# A nanobody against a bacterial YXWGXW repeat protein

An arginine on one strand of the target, a bacterial YXWGXW repeat-containing protein, meets the starting nanobody through a salt bridge, a hydrogen bond and close packing. The site also holds other arginines, a patch of leucine and isoleucine, and a loop bearing a glutamine.

Target sequence: MPRLAAALLLFALAGGACARQALVPAPPPRLAVEVPPPAPGPEYTWLPGHWEWTGRRYAWTPGRWVQAPPGAEWEDGRWLKRPRGWIWLPGHWR

Starting nanobody: QVQLVESGGGLAKPGGSLRLSCVATGTIYKIILSGWYRQAPGKDRELVAEILLLGSTSYADSVKGRFTISRDDAKNAVYLQMSDLKSEDTAVYYCNIDALLTDDPRDEPKSYWGQGTRVTVSS

Predicted starting complex, target first:
């Protein structure tokens, strides 16, 4: 049990790191509803979850708290519809 | 107002090389995707190469291994390095840039096209 859990975590981390950008022919699913856990501290900003294209399907990437740069505001990422498919515009600090 | 300035076309011999450049002038927030298209006389315009926001590229089968697309975001520029040119590469080449003009989350990308640059490959 512990060894399988550790192996799954390693594969999940490696798999997530290999995601690549594409023009995806199918639209993203509707956004999932999230309830953020309490912030770790006052300098943290909630980055909402989003659908990520894995190369084969959409997978939900859960939201997370991150330490914000001083004075910055988070702008959510969004899927942009283009004539030949959908492209992910990553979120950014403004 | 955004304008695309294309350069680098001209005459080449078979097996030769050319480098096409496309520079967007005016105010652009972010280029979302870019590509080079070509149209030979009597044929439909075809996508030759494209490069996405984060650098992913794709190519028409007829140019794979011979052409390389690249981008320089600091210059708002897109390039097509054309190597091992063949007579069938003869066409007018058009730069296409899809861009956001502002960082407003309600903004939608707009598509811009160059006027075209002629490439002629003949012995």
């Amino acid at each position: 049990m512990p060894r399988l859990a550790a192996a799954l975590l390693l594969f999940a981390l490696a798999g997530g790191a290999c995601a690549r950008q594409a023009l995806v022919p199918a639209p993203p699913p509707r956004l999932a509803v999230e309830v953020p856990p309490p912030a770790p501290g006052p300098e943290y900003t909630w980055l909402p979850g989003h659908w990520e294209w894995t190369g084969r399907r959409y997978a939900w990437t859960p939201g997370r708290w991150v330490q914000a740069p001083p004075g910055a505001e988070w702008e959510d990422g969004r899927w942009l519809k283009r004539p030949r498919g959908w492209i992910w515009l990553p979120g950014h600090w403004r | 107002q955004v304008q695309l300035v294309e350069s680098g076309g001209g005459l080449a011999k078979p097996g030769g090389s050319l480098r096409l450049s496309c520079v967007a002038t005016g105010t652009i927030y972010k280029i979302i995707l870019s590509g080079w298209y070509r149209q030979a006389p009597g044929k439909d315009r075809e996508l030759v190469a494209e490069i996405l926001l984060l650098g992913s590229t794709s190519y028409a089968d007829s140019v794979k291994g011979r052409f390389t697309i690249s981008r320089d975001d600091a210059k708002n520029a897109v390039y097509l390095q054309m190597s091992d040119l063949k007579s069938e590469d003869t066409a007018v080449y058009y730069c296409n840039i899809d861009a956001l003009l502002t960082d407003d989350p309600r903004d939608e990308p707009k598509s811009y096209w160059g006027q075209g640059t002629r490439v002629t490959v003949s012995s």

All structures and binding effects here are computed, not measured, and may be mistaken. Numbering is sequential along each chain, without an antibody scheme. Changes always refer to the binder, while three-letter residue names refer to the target unless marked as the binder's.

## The Gln21 loop and the strand arginines

What happens with Y29A/L54D/D98E? Originally, binder Tyr29 hydrogen-bonds to His92, binder Leu54 meets Gln21 through packing and a backbone hydrogen bond, and binder Asp98 forms a salt bridge with Arg82. The design ranks far worse than the start. It cannot be placed reliably on the target, so the contacts do not reveal which change is responsible.

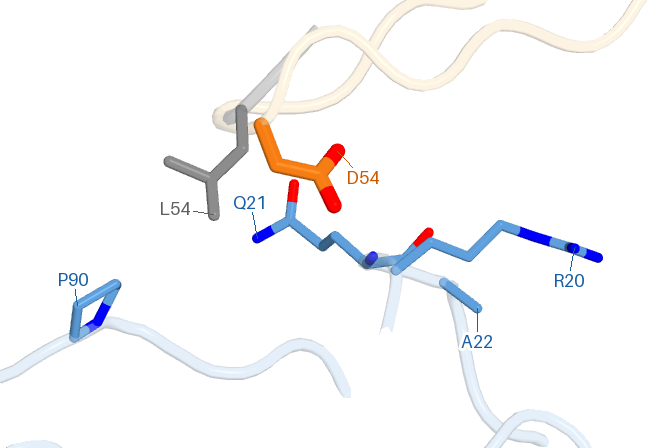
L54D overlaid on the earlier pose near Gln21 and Pro90, with the old side chain gray, the new one orange and target residues blue. In every panel, a dashed line is a polar contact in that particular model; a bond that most other predictions lack is treated as absent in the text.

What does S56P do, where the CDR2 serine hydrogen-bonds to the backbone of Gln21? Predicted affinity increases, making this the best design so far. Proline gives up the hydrogen bond and rests against Gln21. That packing, perhaps with a stiffer backbone, seems to outweigh the loss.

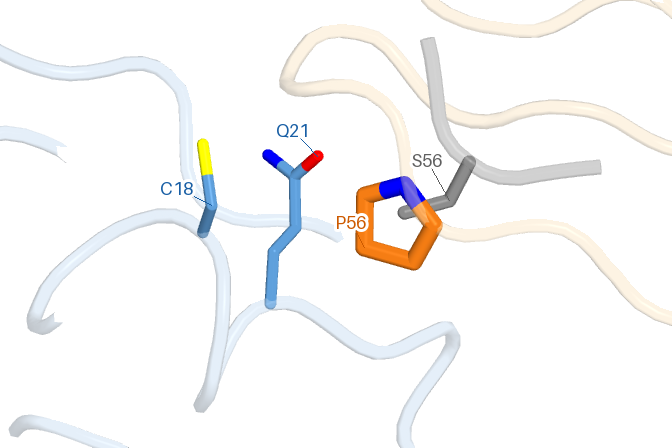
S56P beside target Cys18 and Gln21.

How does Y29M/L100W/E108I fare? The tyrosine bonds to His92, the leucine grazes Arg78, Leu80 and Leu89, and the glutamate pairs with Arg78. This is a far poorer predicted binder than the best design so far, and no dependable pose emerges. Lost polar contacts or crowding by tryptophan could each contribute.

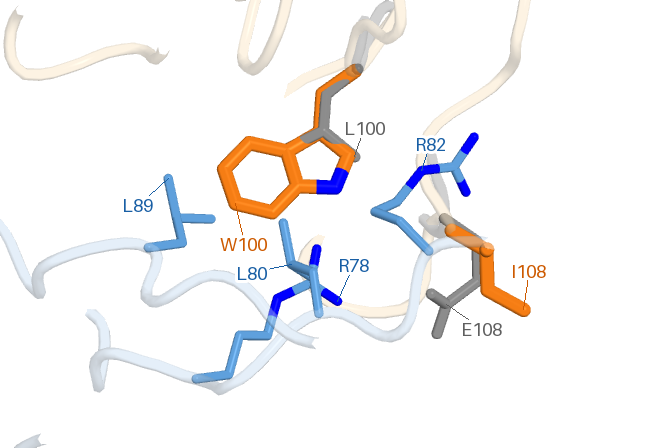
L100W/E108I overlaid on the earlier pose, with target Arg78, Leu80, Arg82 and Leu89.

What comes of L52F/L54G? Binder Leu52 lies against Gln21, Ala22 and Ile87, while binder Leu54 touches Pro90 and Gln21 and bonds to the latter through its backbone. Predicted affinity decreases sharply. Phenylalanine contacts Ala22, Leu23 and Ile87, but glycine holds nothing steadily, the pose shifts, and binder positions 53 and 56 also lose contacts with Gln21. Extra bulk, extra flexibility or both may unseat CDR2.

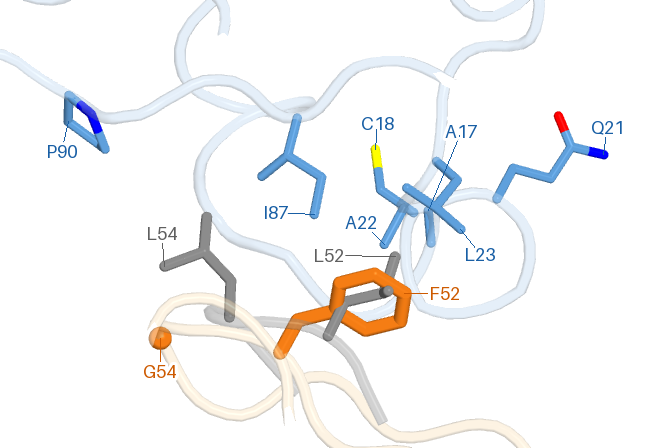
L52F/L54G with target Gln21, Ala22, Leu23, Ile87 and Pro90.

## CDR3 and Arg82

What does E108D/P109G do? The glutamate forms a salt bridge with Arg78, and the proline sits against Leu80 and Arg82, with a backbone hydrogen bond to Arg82. The design ranks worse. Aspartate keeps the salt bridge and gains a backbone bond to Arg82, but glycine only brushes that arginine. Losing the proline's packing is a plausible cost.

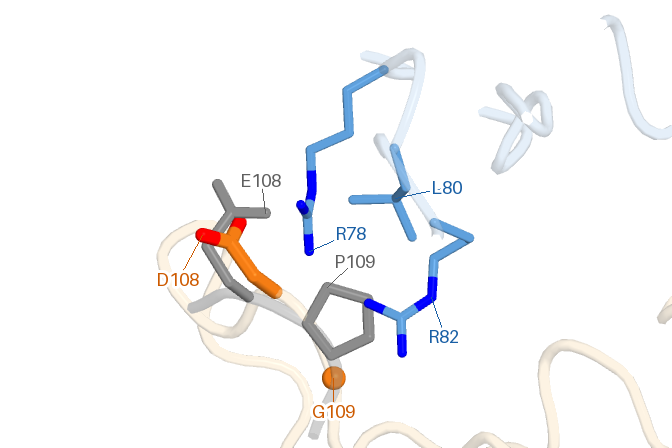
E108D/P109G with target Arg78, Leu80 and Arg82.

And D98E alone, which lengthens the acid that lies against Arg82 and pairs with its charge? By the model, this design is less likely to bind. Glutamate keeps both interactions, and binder Leu33 and Leu52 even gain contact with Leu23, so the contacts do not explain the decline.

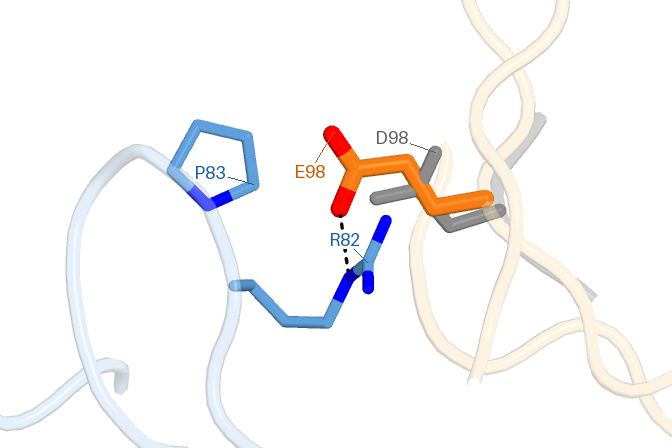
D98E beside target Arg82 and Pro83.

How about D98E/K110R, replacing that same salt-bridging aspartate and a lysine that scarcely reaches Arg82? It ranks worse than the best design so far, which still carries only S56P. Glutamate retains the salt bridge without the packing, and the new arginine stays peripheral, apparently offering little in return.

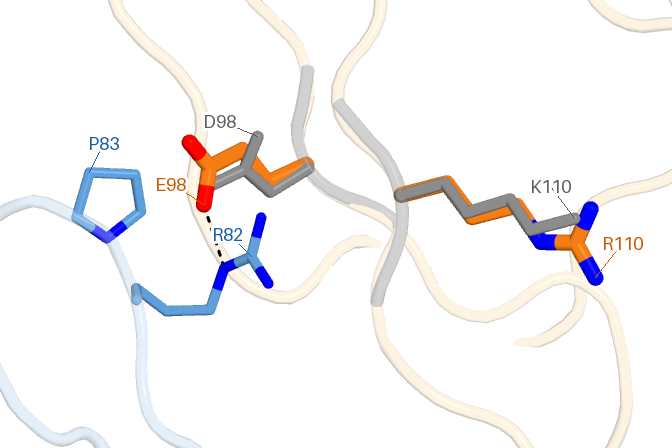
D98E/K110R beside target Arg82 and Pro83.

## From Leu89 and Pro90 across the site

What follows from L53Y/P109G/K110R? The leucine contacts Leu89 and makes a backbone bond to Gln21, the proline rests on Leu80 and Arg82, and the lysine skims Arg82. This is a better predicted binder, and all three changes are carried forward.

Tyrosine keeps the leucine's contacts and extends to Pro90, while the new glycine and arginine hardly engage Arg82. Binder Tyr29 gains packing and a hydrogen bond with Glu75, and binder Lys30 trades Leu89 for a salt bridge to Glu75, which binder Pro105 no longer packs against. The broad ring is the likeliest source of the gain, though it is not tested alone.

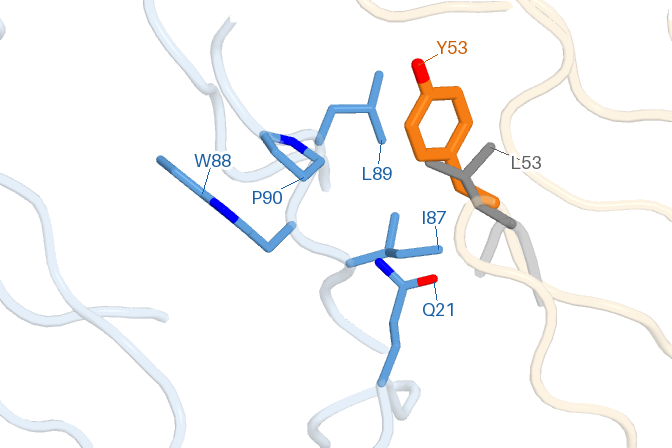
L53Y with target Gln21, Ile87, Leu89 and Pro90.

How does Y29H/D98N fare, given the tyrosine's hold on Glu75 and the aspartate's salt bridge with Arg82? Predicted affinity decreases steeply. Histidine finds no lasting contact, and binder Lys30 loses its bonds to Glu75 and His92. Asparagine still touches and hydrogen-bonds to Arg82, but has no charge. Either the loosened CDR1 or the missing ion pair could explain the fall.

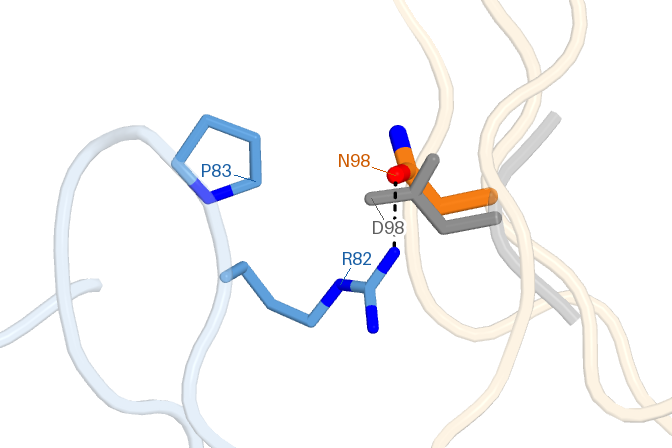
D98N beside target Arg82 and Pro83.

What about L54F/P56G, where the leucine contacts Gln21 and Pro90 and the proline lies along Arg20 and Gln21? The design ranks far worse. Phenylalanine touches Gln21 and Ile87 but lacks the leucine's backbone bond to Gln21, and glycine makes only faint contact. CDR1 also lets go of Glu75, suggesting that a disturbance in CDR2 spreads across the interface.

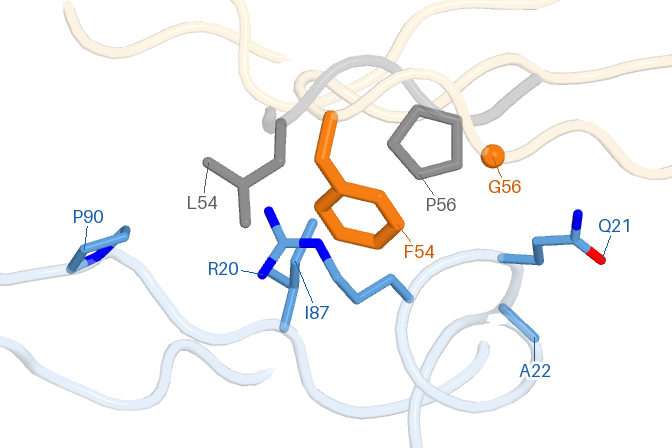
L54F/P56G with target Arg20, Gln21, Ile87 and Pro90.

What does L54N/P56S/E108V do? It replaces the same leucine and proline at Arg20, Gln21 and Pro90, plus a glutamate whose backbone now bonds to Arg82. The model finds this design much less likely to bind and gives it no trustworthy pose. Reduced nonpolar packing in CDR2 may contribute, but the three effects cannot be separated.

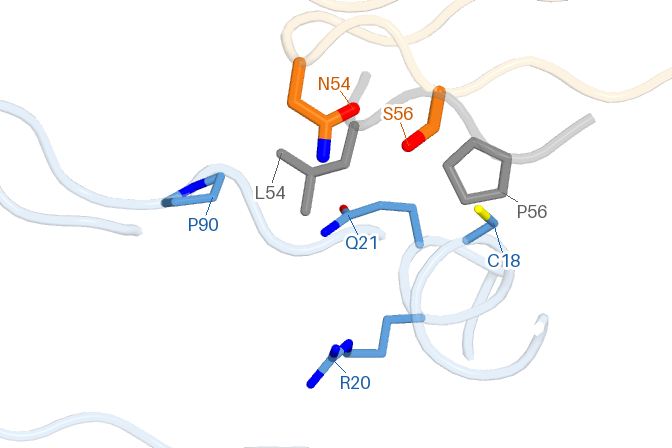
L54N/P56S overlaid on the earlier pose, near target Arg20, Gln21 and Pro90.

## CDR2 between Arg20 and Pro90

What happens with Y53I/E108D? The tyrosine covers Leu89 and Pro90 and has a backbone bond to Gln21, while the glutamate has one to Arg82. The result is a much poorer predicted binder. Aspartate preserves its bond, but isoleucine merely grazes the target, and the salt bridge from binder Lys30 to Glu75 disappears. The contacts point toward position 53.

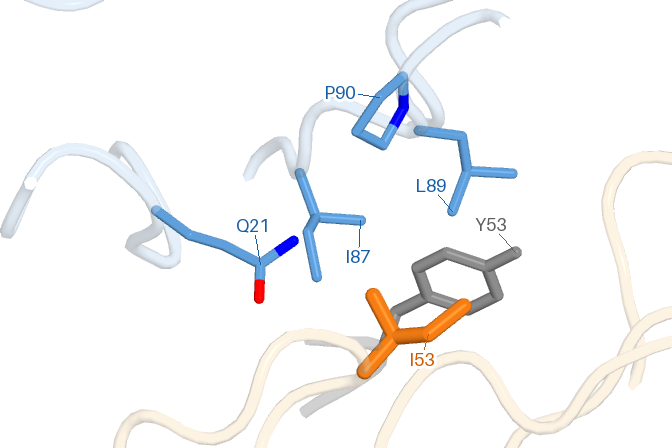
Y53I with target Gln21, Ile87, Leu89 and Pro90.

How does Y53N/R110Q compare, replacing the ring on Leu89 and Pro90 and an arginine at the fringe of Arg82? It ranks far worse. Asparagine keeps the backbone bond to Gln21 and adds another hydrogen bond there, yet leaves Leu89 and Pro90, and CDR1 loses Glu75. Glutamine remains marginal. An added polar bond seems a poor substitute for covering a nonpolar surface.

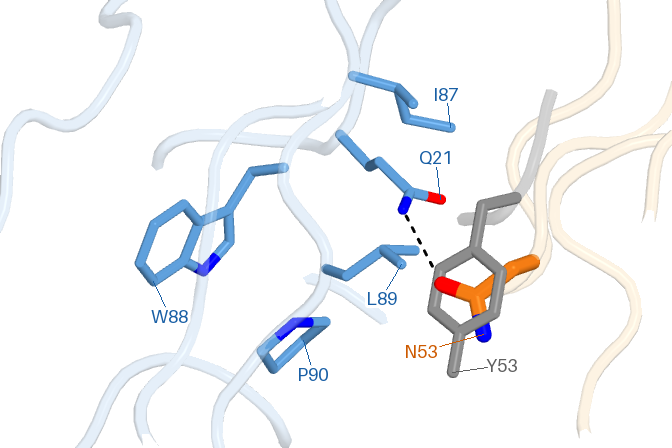
Y53N with target Gln21, Leu89 and Pro90.

What comes of P56D/D98E, where the proline rests on Arg20 and Gln21 and the aspartate pairs with Arg82? Predicted affinity increases, and this becomes the best design so far. Binder Asp56 keeps the packing and hydrogen-bonds to the Gln21 backbone, binder Glu98 maintains the Arg82 contacts, and binder Lys30 settles against His92.

Since D98E alone ranks worse in an earlier background, P56D probably supplies the gain. It combines the serine's hydrogen bond with the proline's packing, and its negative charge may suit nearby Arg20.

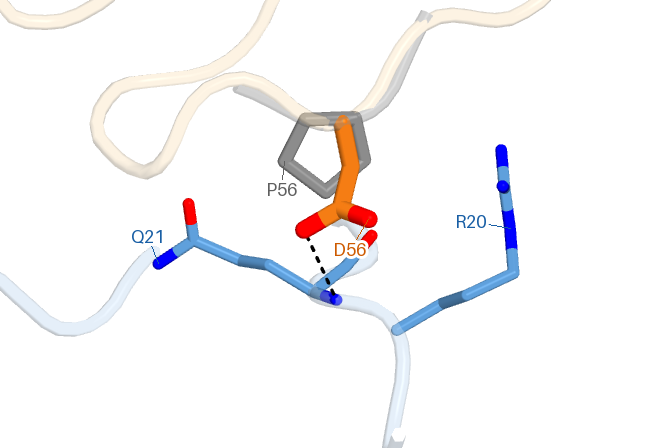
P56D beside target Arg20 and Gln21.

What does E50V/Y53P do, where the glutamate forms a salt bridge with Arg84 and the tyrosine engages Gln21, Leu89 and Pro90? By the model, binding becomes far less likely, and the pose is uncertain. Valine cannot form an ion pair, and proline lacks both an aromatic ring and a backbone NH, so either change could be costly.

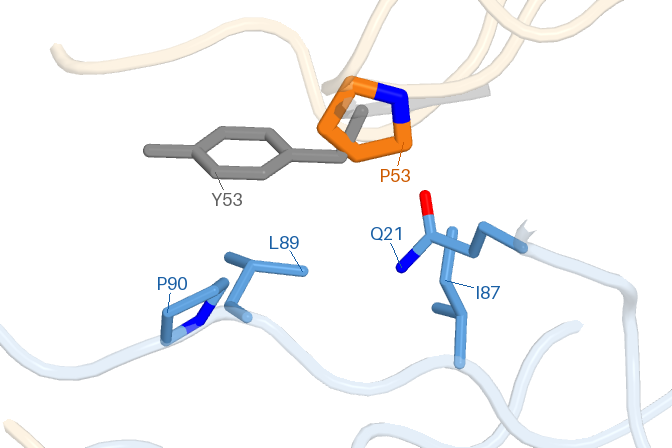
Y53P overlaid on the earlier pose, near target Gln21, Leu89 and Pro90.

And Y53I by itself, at the tyrosine that bonds to Gln21 and covers Leu89 and Pro90? The design ranks far worse, this time clearly because of position 53. Isoleucine makes only glancing contacts, and binder Lys30 loses its bonds to Glu75 and His92. Leucine here keeps the Gln21 bond in earlier designs, so shape probably matters as well as hydrophobicity: isoleucine branches next to the backbone and may fit badly.

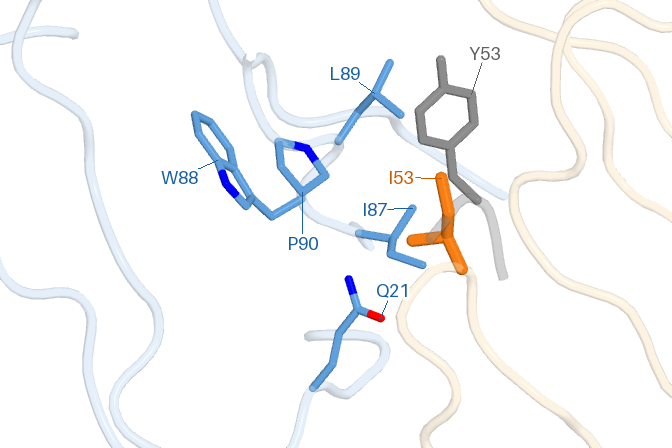
Y53I with target Gln21, Ile87, Trp88, Leu89 and Pro90.

## The whole interface

The best design overall carries L53Y/S56D/D98E/P109G/K110R. It ranks far better than the start, and its interface is predicted with confidence.

Its sequence: QVQLVESGGGLAKPGGSLRLSCVATGTIYKIILSGWYRQAPGKDRELVAEILYLGDTSYADSVKGRFTISRDDAKNAVYLQMSDLKSEDTAVYYCNIEALLTDDPRDEGRSYWGQGTRVTVSS

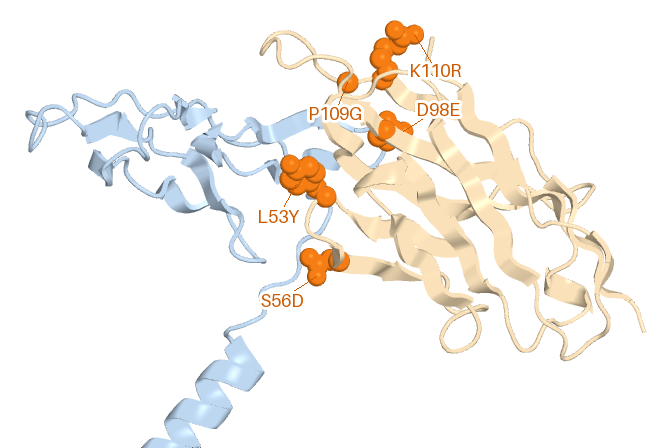
The final complex, with the target pale blue, the binder pale orange and side chains that differ from the start as orange spheres.

What does this target want from a binder? The predictions favor a CDR2 that holds Gln21 through backbone bonds at positions 53 and 54, with tyrosine at 53 covering Leu89 and Pro90, leucines at 52 and 54, and aspartate at 56 beside Arg20. In CDR1, they favor binder Tyr29 and Lys30 facing Glu75 and His92, with binder Ile32 on the nonpolar patch.

Acids at binder positions 50, 98 and 103 meet Arg84, Arg82 and Arg94 respectively, with aspartate preferred at 98 in the only direct comparison. The CDR3 backbone bonds to Arg78 and Arg82.

The predictions argue most directly against isoleucine at 53. On the evidence of combined changes, they also discourage asparagine or proline there, replacing the flanking leucines or binder Tyr29, and removing the charge at 50 or 98.